Client: The site on this DUF4440 domain-containing protein from Microbacterium testaceum mixes greasy helical side chains with charged and polar groups on strands and loops. How does a nanobody cover the first kind without leaving the second short of partners? Here are the sequences, each numbered sequentially.

Target: MDTEAAWAAERALLRPDVRHDETALRTLLAPDFREFGQSGRAYDRNQMIAALLVSPGEDVPIHLSEQTTLPLGPDTVLLTYLLSHDGRLSRRSSVWRCADGEPRLVFHQGTSVGG

Starting nanobody: EVQLAESGGGLVEPGGSLRLSCAASGRTDGIFYMGWGRQAPGKQRELVATILLLGKADYVDSVKGRFTISRDNAKNTVYLQMNSLKPEDTAVYYCNAERFNLLKPNEVSWGQGTQVTVSS

Modelled complex:
């Protein structure tokens, strides 16, 4: 399991150019992908791609801290981190499946801190 | 910010029909969720129907089979077709929209409302 590939893929999804690129999103998100958003909305793969493609762009920097990597199996890893953006904090968790060296995001959840 | 303008309310007899419209303007990029809530006098606002960008709709039990939500994404407009209206449907109906953002909580906006009165 290449956990650095999972972190690279996680950071790629945080880039606006990747988040507005449907081909890149379909490469990075697993067919069985699920997300729970900070507002309590649930998304499957197609819903998340549609939401990202219409989302506003941003030019304020993103900072990650408190990164933790937890192997869950031979090809599966849990990433957690604190995300800071535009004066707001959220805790993030992502489950990546990295079979054949190709990371696919299976699950993401964001939780607002001190909102 | 998102600005929401409802229309289509009015007075109708029991069993009648109305069609509500709500157009979003201003910062409409990222609108993923649209919906309708209602508030009767002296009561809390309740969600009635919701529709996501790809068309998935959900309804509160009391309106299932009678109300239909739809949206026109090119116009950023949501509709509520209300059939078989009952006096208990009398309320101010509010449009809402939610702008998706990955990095922060979604922004929720509500319209000013349109009155629906079902005469008893």

Consultant: We can take the substitutions trial by trial, comparing each variant with the baseline, the best design so far. Every structure and binding effect here is inferred by computation, not observed.

Client: Is there any binding penalty from proline in place of the binder's Tyr33, in CDR1?

Consultant: Yes, a large predicted penalty. Tyr33 rests against the target's Arg41, whereas the variant has no reliable docking position. Proline removes the aromatic ring and constrains the backbone, and either could be responsible.

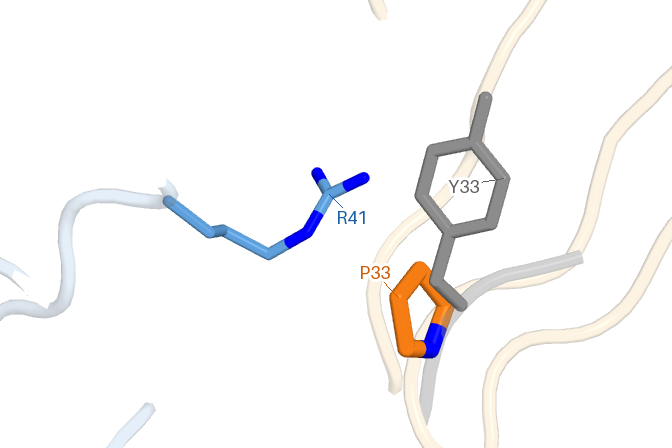
Proline in place of Tyr33 near the target's Arg41, with the old side chain gray, the new one orange and target residues blue. Here and below, any dashes link polar atoms that lie close in one sampled model; the text follows the consensus of the predictions, so the two can differ.

Client: Are tryptophan in place of Tyr33 and asparagine in place of Lys56, in CDR2, favourable or unfavourable together?

Consultant: Favourable in the prediction, and both enter the baseline. Trp33 keeps the target's Arg41 and reaches its Tyr43 too, while the binder's Phe32 trades that tyrosine for Ala50. Lys56 only grazed the target's Gln47, and Asn56 has no lasting contact. The broader ring is a plausible cause, but neither substitution appears alone.

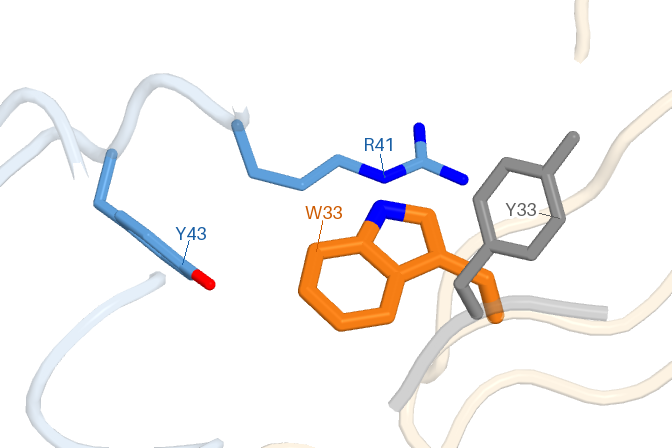
Tryptophan in place of Tyr33, with the target's Arg41 and Tyr43.

Client: How would you characterise the impact of glycine in place of Leu53, in CDR2, on the bound state?

Consultant: The modelled bound state is greatly destabilised. Leu53 covers the target's Val54, which glycine cannot reach, and the binder's Phe32 slides from Gln47 and Ala50 towards Arg41 and Tyr43. The leucine probably both buries a greasy patch and steadies the neighbouring loop.

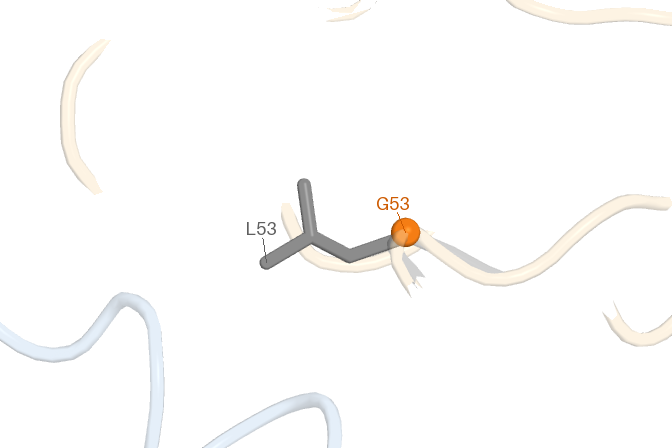
Glycine in place of Leu53, with the old binder laid onto the new pose and no target residue close enough to draw.

Client: Is histidine in place of Arg27, with threonine in place of Phe32, harmful or helpful in CDR1?

Consultant: Neither, apparently: predicted binding is about level, so the baseline stays. Arg27's salt bridge to the target's Glu58 disappears. Phe32 lay across the target's Gln47, Ala50 and Ala51, while threonine keeps only Ala51. The contacts don't explain why these losses cost so little.

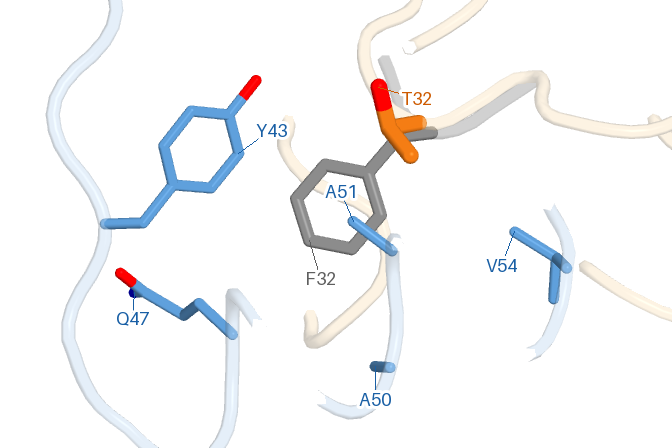
Threonine in place of Phe32, with the target's Tyr43, Gln47, Ala50, Ala51 and Val54.

Client: Any penalty from leucine in place of Phe100 and histidine in place of Lys104, both in CDR3?

Consultant: Yes, a heavy computed penalty. Leu100 retains the target's Tyr43, Met48 and Ala51 but loses its Leu52 and Ser55. His104 keeps the lysine's contact with the target's Arg88 and adds hydrogen bonds to His85 and Arg92. However, the pose shifts, breaking the backbone bond between the binder's Gly30 and the target's Val54. New polar contacts seem not to compensate, though blame cannot be divided.

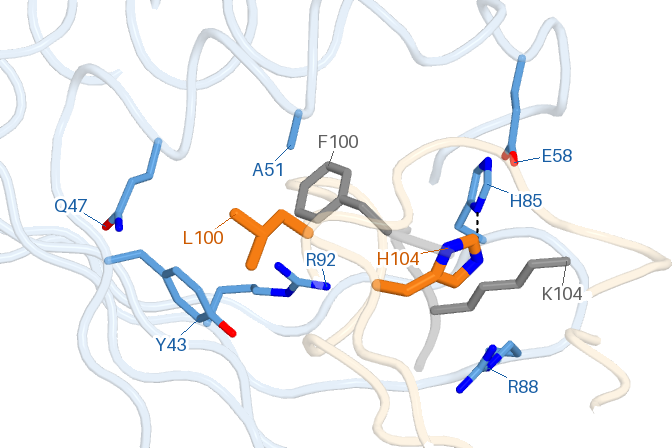
Leucine in place of Phe100 and histidine in place of Lys104, with the target's Tyr43, Ala51, His85, Arg88 and Arg92.

Client: Is phenylalanine in place of Leu102, in CDR3, favourable or unfavourable?

Consultant: Favourable, as modelled, and it joins the baseline. The ring preserves the leucine's contacts with the target's Arg19 and Leu52, and the backbone bond to Arg92, while extending to Leu14. It probably fills hydrophobic space that leucine left open.

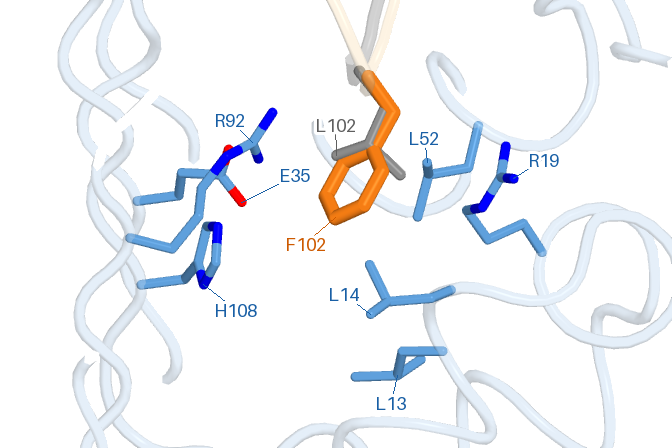
Phenylalanine in place of Leu102, with the target's Leu14, Arg19, Leu52, Arg92 and His108.

Client: What does glycine in place of the binder's own Leu52, in CDR2, do to the bound state?

Consultant: The bound state is predicted to be stabilised, so this is carried forward. The leucine's contact with the target's Gln47 goes, as do contacts with Pro56 and Ser55 elsewhere. In exchange, the binder's Phe32 regains the target's Tyr43, Trp33 hydrogen-bonds to that tyrosine, and Thr50 hydrogen-bonds to the target's Arg41. Removing bulk may let these neighbours settle closer.

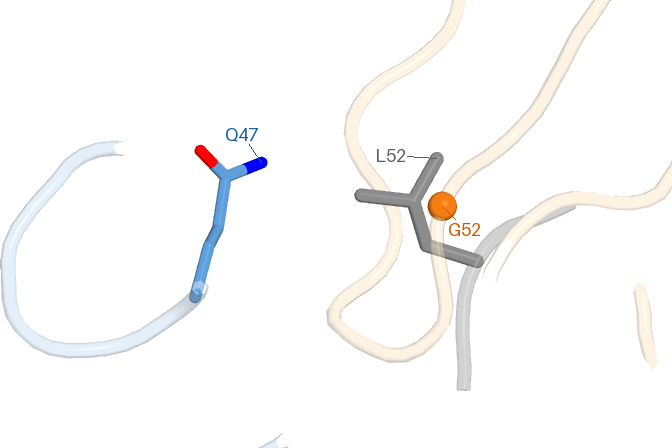
Glycine in place of the binder's Leu52, beside the target's Gln47.

Client: Is proline in place of Trp33, with isoleucine in place of Pro105 in CDR3, harmful or helpful?

Consultant: Very harmful, the prediction suggests. Trp33 engaged the target's Arg41 and Tyr43, and Pro105 its Gln38, but the variant has no dependable pose. Proline at 33 had that effect alone earlier, so we learn little about the isoleucine.

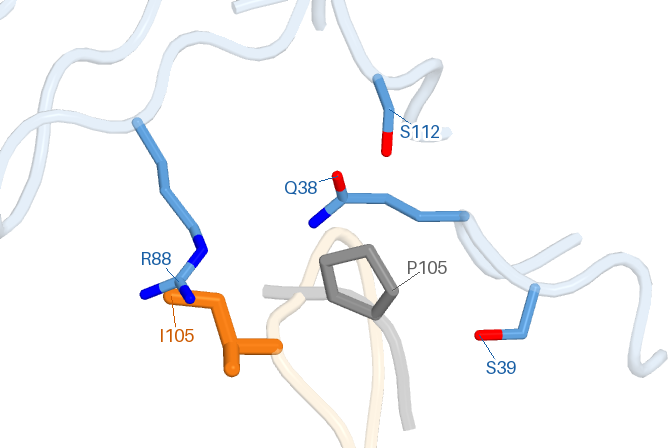
Isoleucine in place of Pro105, with the variant laid onto the earlier design's pose beside the target's Gln38, Ser39, Arg88 and Ser112.

Client: Does proline in place of Phe32 carry a penalty?

Consultant: Yes, a large one is expected. The phenylalanine spans the target's Tyr43, Gln47, Ala50 and Ala51; proline touches only Ala51. The binder's Trp33 also loses Tyr43, and Thr50 its bond to Arg41. Since threonine was tolerated in an earlier pairing, disruption of these neighbours may matter more than size alone.

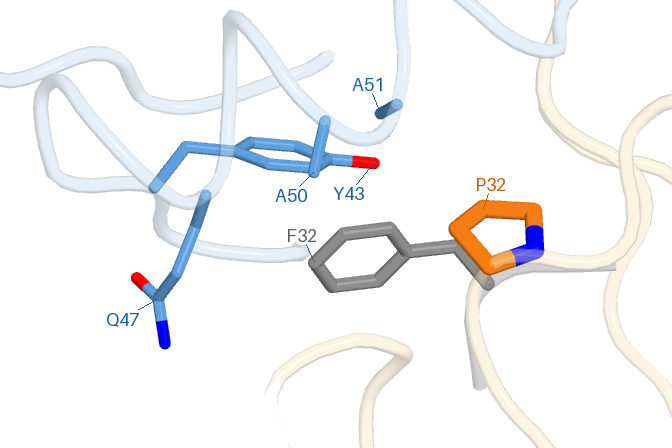
Proline in place of Phe32, with the target's Tyr43, Gln47, Ala50 and Ala51.

Client: Are aspartate in place of Leu54, in CDR2, and tryptophan in place of Phe100 favourable or unfavourable?

Consultant: Strongly unfavourable, as computed. Asp54 hydrogen-bonds to the target's Gln47 but gives up the leucine's packing against Asn46 and Ala50. Trp100 keeps the phenylalanine's partners and adds Ser55, yet the binder's Phe102 loses the target's His108 and Leu103 its backbone bond to Arg92. Either a partly buried charge or an oversized ring could be at fault.

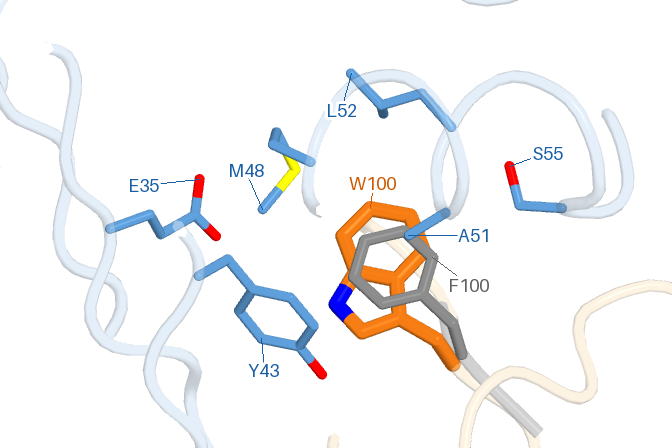
Tryptophan in place of Phe100, with the target's Tyr43, Met48, Ala51, Leu52 and Ser55.

Client: How is the bound state affected by glycine in place of Thr50, in CDR2, and arginine in place of Lys104?

Consultant: It is destabilised in the model. Glycine forfeits the threonine's hydrogen bond to the target's Arg41, and the binder's Trp33 loses its bond to Tyr43. Arg104 gains a salt bridge with the target's Glu58 and touches His85, but puts its positive charge near Arg88. Either substitution could account for the decline.

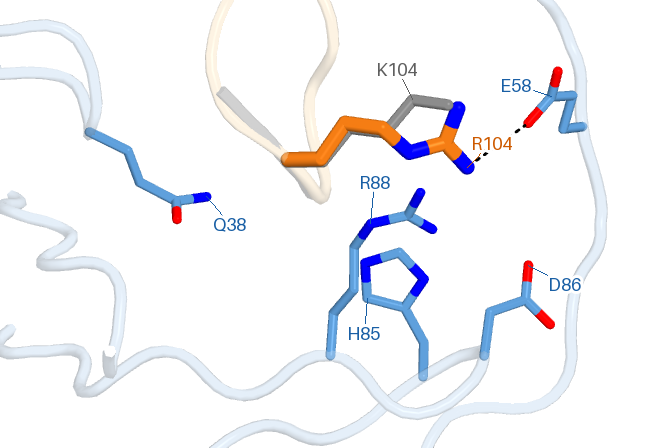
Arginine in place of Lys104, with the target's Glu58, His85 and Arg88.

Client: Is asparagine in place of Phe32 harmful or helpful?

Consultant: Harmful, going by the prediction. The small polar amide merely brushes the target's Tyr43 and Ala51, where the ring lay across the helix. As with proline here, the binder's Trp33 loses Tyr43, suggesting that Phe32 helps position it in this baseline.

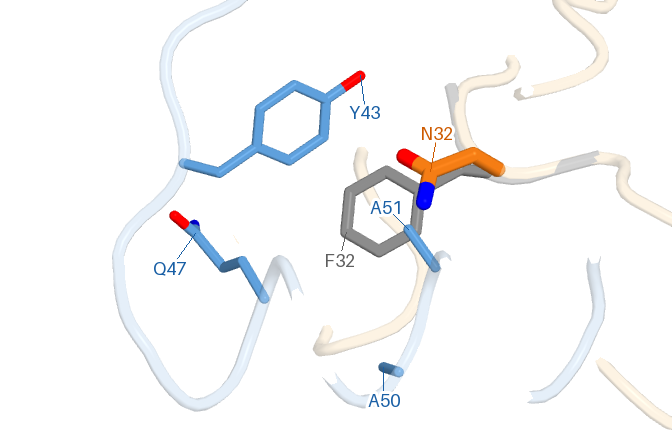
Asparagine in place of Phe32, with the target's Tyr43, Gln47, Ala50 and Ala51.

Client: Any penalty from glutamate in place of Asp29, in CDR1?

Consultant: None is predicted, and no bonus either, so Asp29 stays. Both acids only skim the target's Val54 and Pro56, which offer no charged partner for the longer chain.

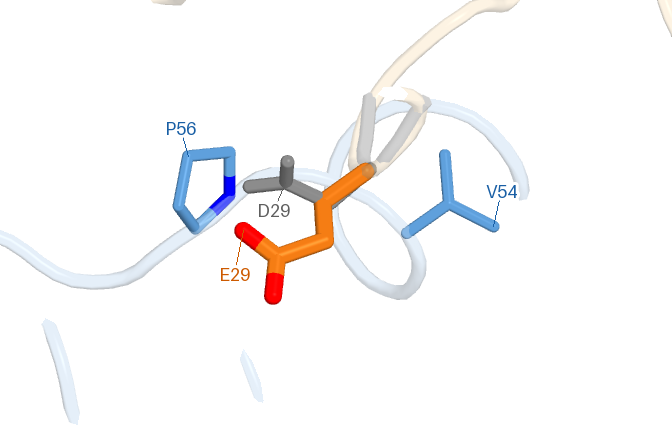
Glutamate in place of Asp29, with the target's Val54 and Pro56.

Client: Is leucine in place of Gly30, in CDR1, favourable or unfavourable?

Consultant: Unfavourable for predicted binding. Leucine leans on the target's Val54, but the glycine's backbone-to-backbone hydrogen bond with that residue is lost. The binder's Leu53 also leaves Val54, and Trp33 and Phe102 lose bonds to Tyr43 and Arg92. A bulky side chain probably prevents the backbones from meeting.

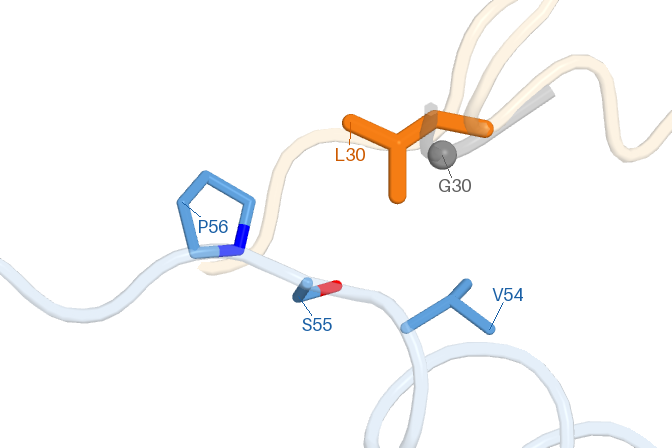
Leucine in place of Gly30, with the target's Val54, Ser55 and Pro56.

Client: What is the impact of methionine in place of Phe100 on the bound state?

Consultant: The computed complex is destabilised. Methionine holds the target's Met48 and Ala51 but loses its Tyr43 and Leu52. A slender, flexible chain seems unable to span this hydrophobic patch as the flat ring does.

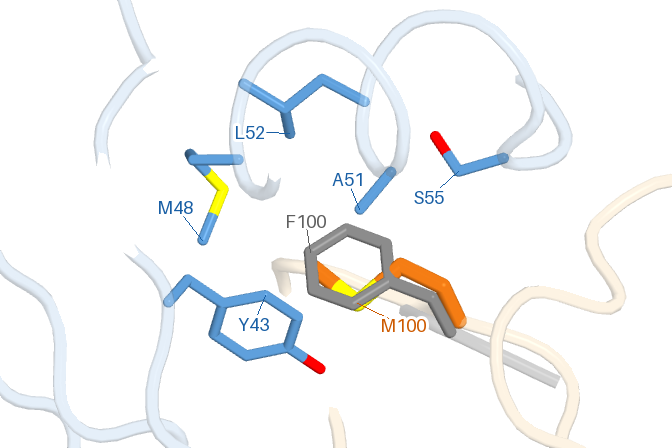
Methionine in place of Phe100, with the target's Tyr43, Met48, Ala51, Leu52 and Ser55.

Client: Is leucine in place of Lys104 harmful or helpful?

Consultant: Neither, it appears; expected binding is about the same, and Lys104 remains. Leucine keeps the contact with the target's Arg88 and adds His85, so the lysine's charge looks dispensable.

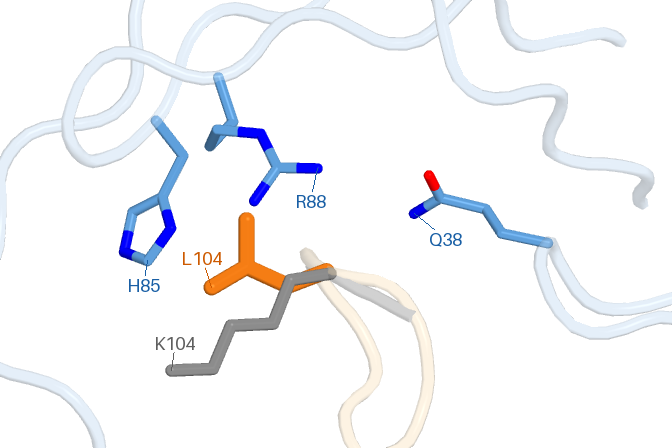
Leucine in place of Lys104, with the target's Gln38, His85 and Arg88.

Client: Is there a penalty from isoleucine in place of Gly30 with leucine in place of Asn106, in CDR3?

Consultant: Yes, a severe one in the model. Ile30 loses the backbone bond to the target's Val54 and scarcely reaches Val54 or Pro56. Asn106 bonded to the target's Ser39 through backbone and also to Tyr43; leucine makes no sustained contact. Both substitutions remove hydrogen bonds, so both may contribute.

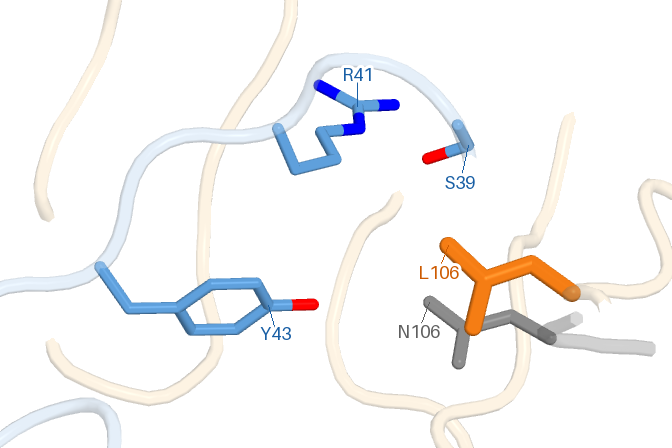
Leucine in place of Asn106, with the target's Ser39, Arg41 and Tyr43.

Client: Which design comes out best overall?

Consultant: The one carrying Trp33, Gly52, Asn56 and Phe102. It is predicted to bind far better than the start, with a confidently modelled interface in which Asn56 now hydrogen-bonds to the target's Gln47.

Final nanobody: EVQLAESGGGLVEPGGSLRLSCAASGRTDGIFWMGWGRQAPGKQRELVATIGLLGNADYVDSVKGRFTISRDNAKNTVYLQMNSLKPEDTAVYYCNAERFNFLKPNEVSWGQGTQVTVSS

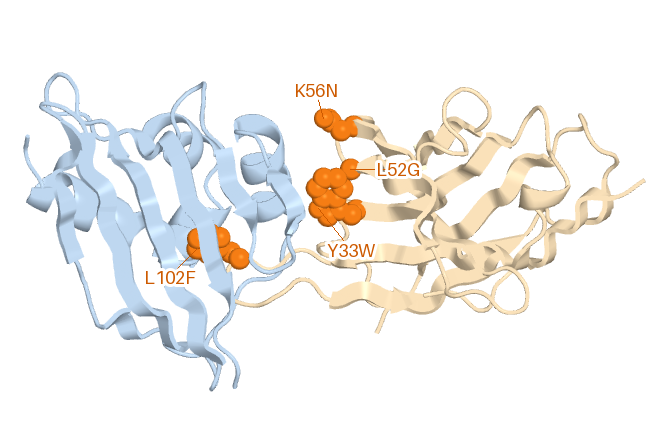
The whole final complex, with the target pale blue, the binder pale orange and side chains that differ from the start as orange spheres.

Client: So what does this target want from a binder?

Consultant: The predictions favour aromatic rings on its hydrophobic surfaces: the binder's Phe100 across the target's Tyr43, Met48, Ala51 and Leu52, Phe102 reaching towards Leu14, and Phe32 beside Trp33 around Tyr43 and Arg41. They favour leucine at binder position 53, over the target's Val54, and glycine at 30 and 52, apparently for close approach.

The binder's Leu54 and Leu103 add packing, while Thr50 and Glu98 partner the target's Arg41 and Asn106 partners Ser39 and Tyr43, though none of these is varied alone. Binder positions 29 and 104 tolerate at least some change. The predictions argue against proline at 32 or 33, asparagine at 32, bulk at 30, glycine at 53 and methionine at 100, and against counting a new contact as progress when it displaces established ones.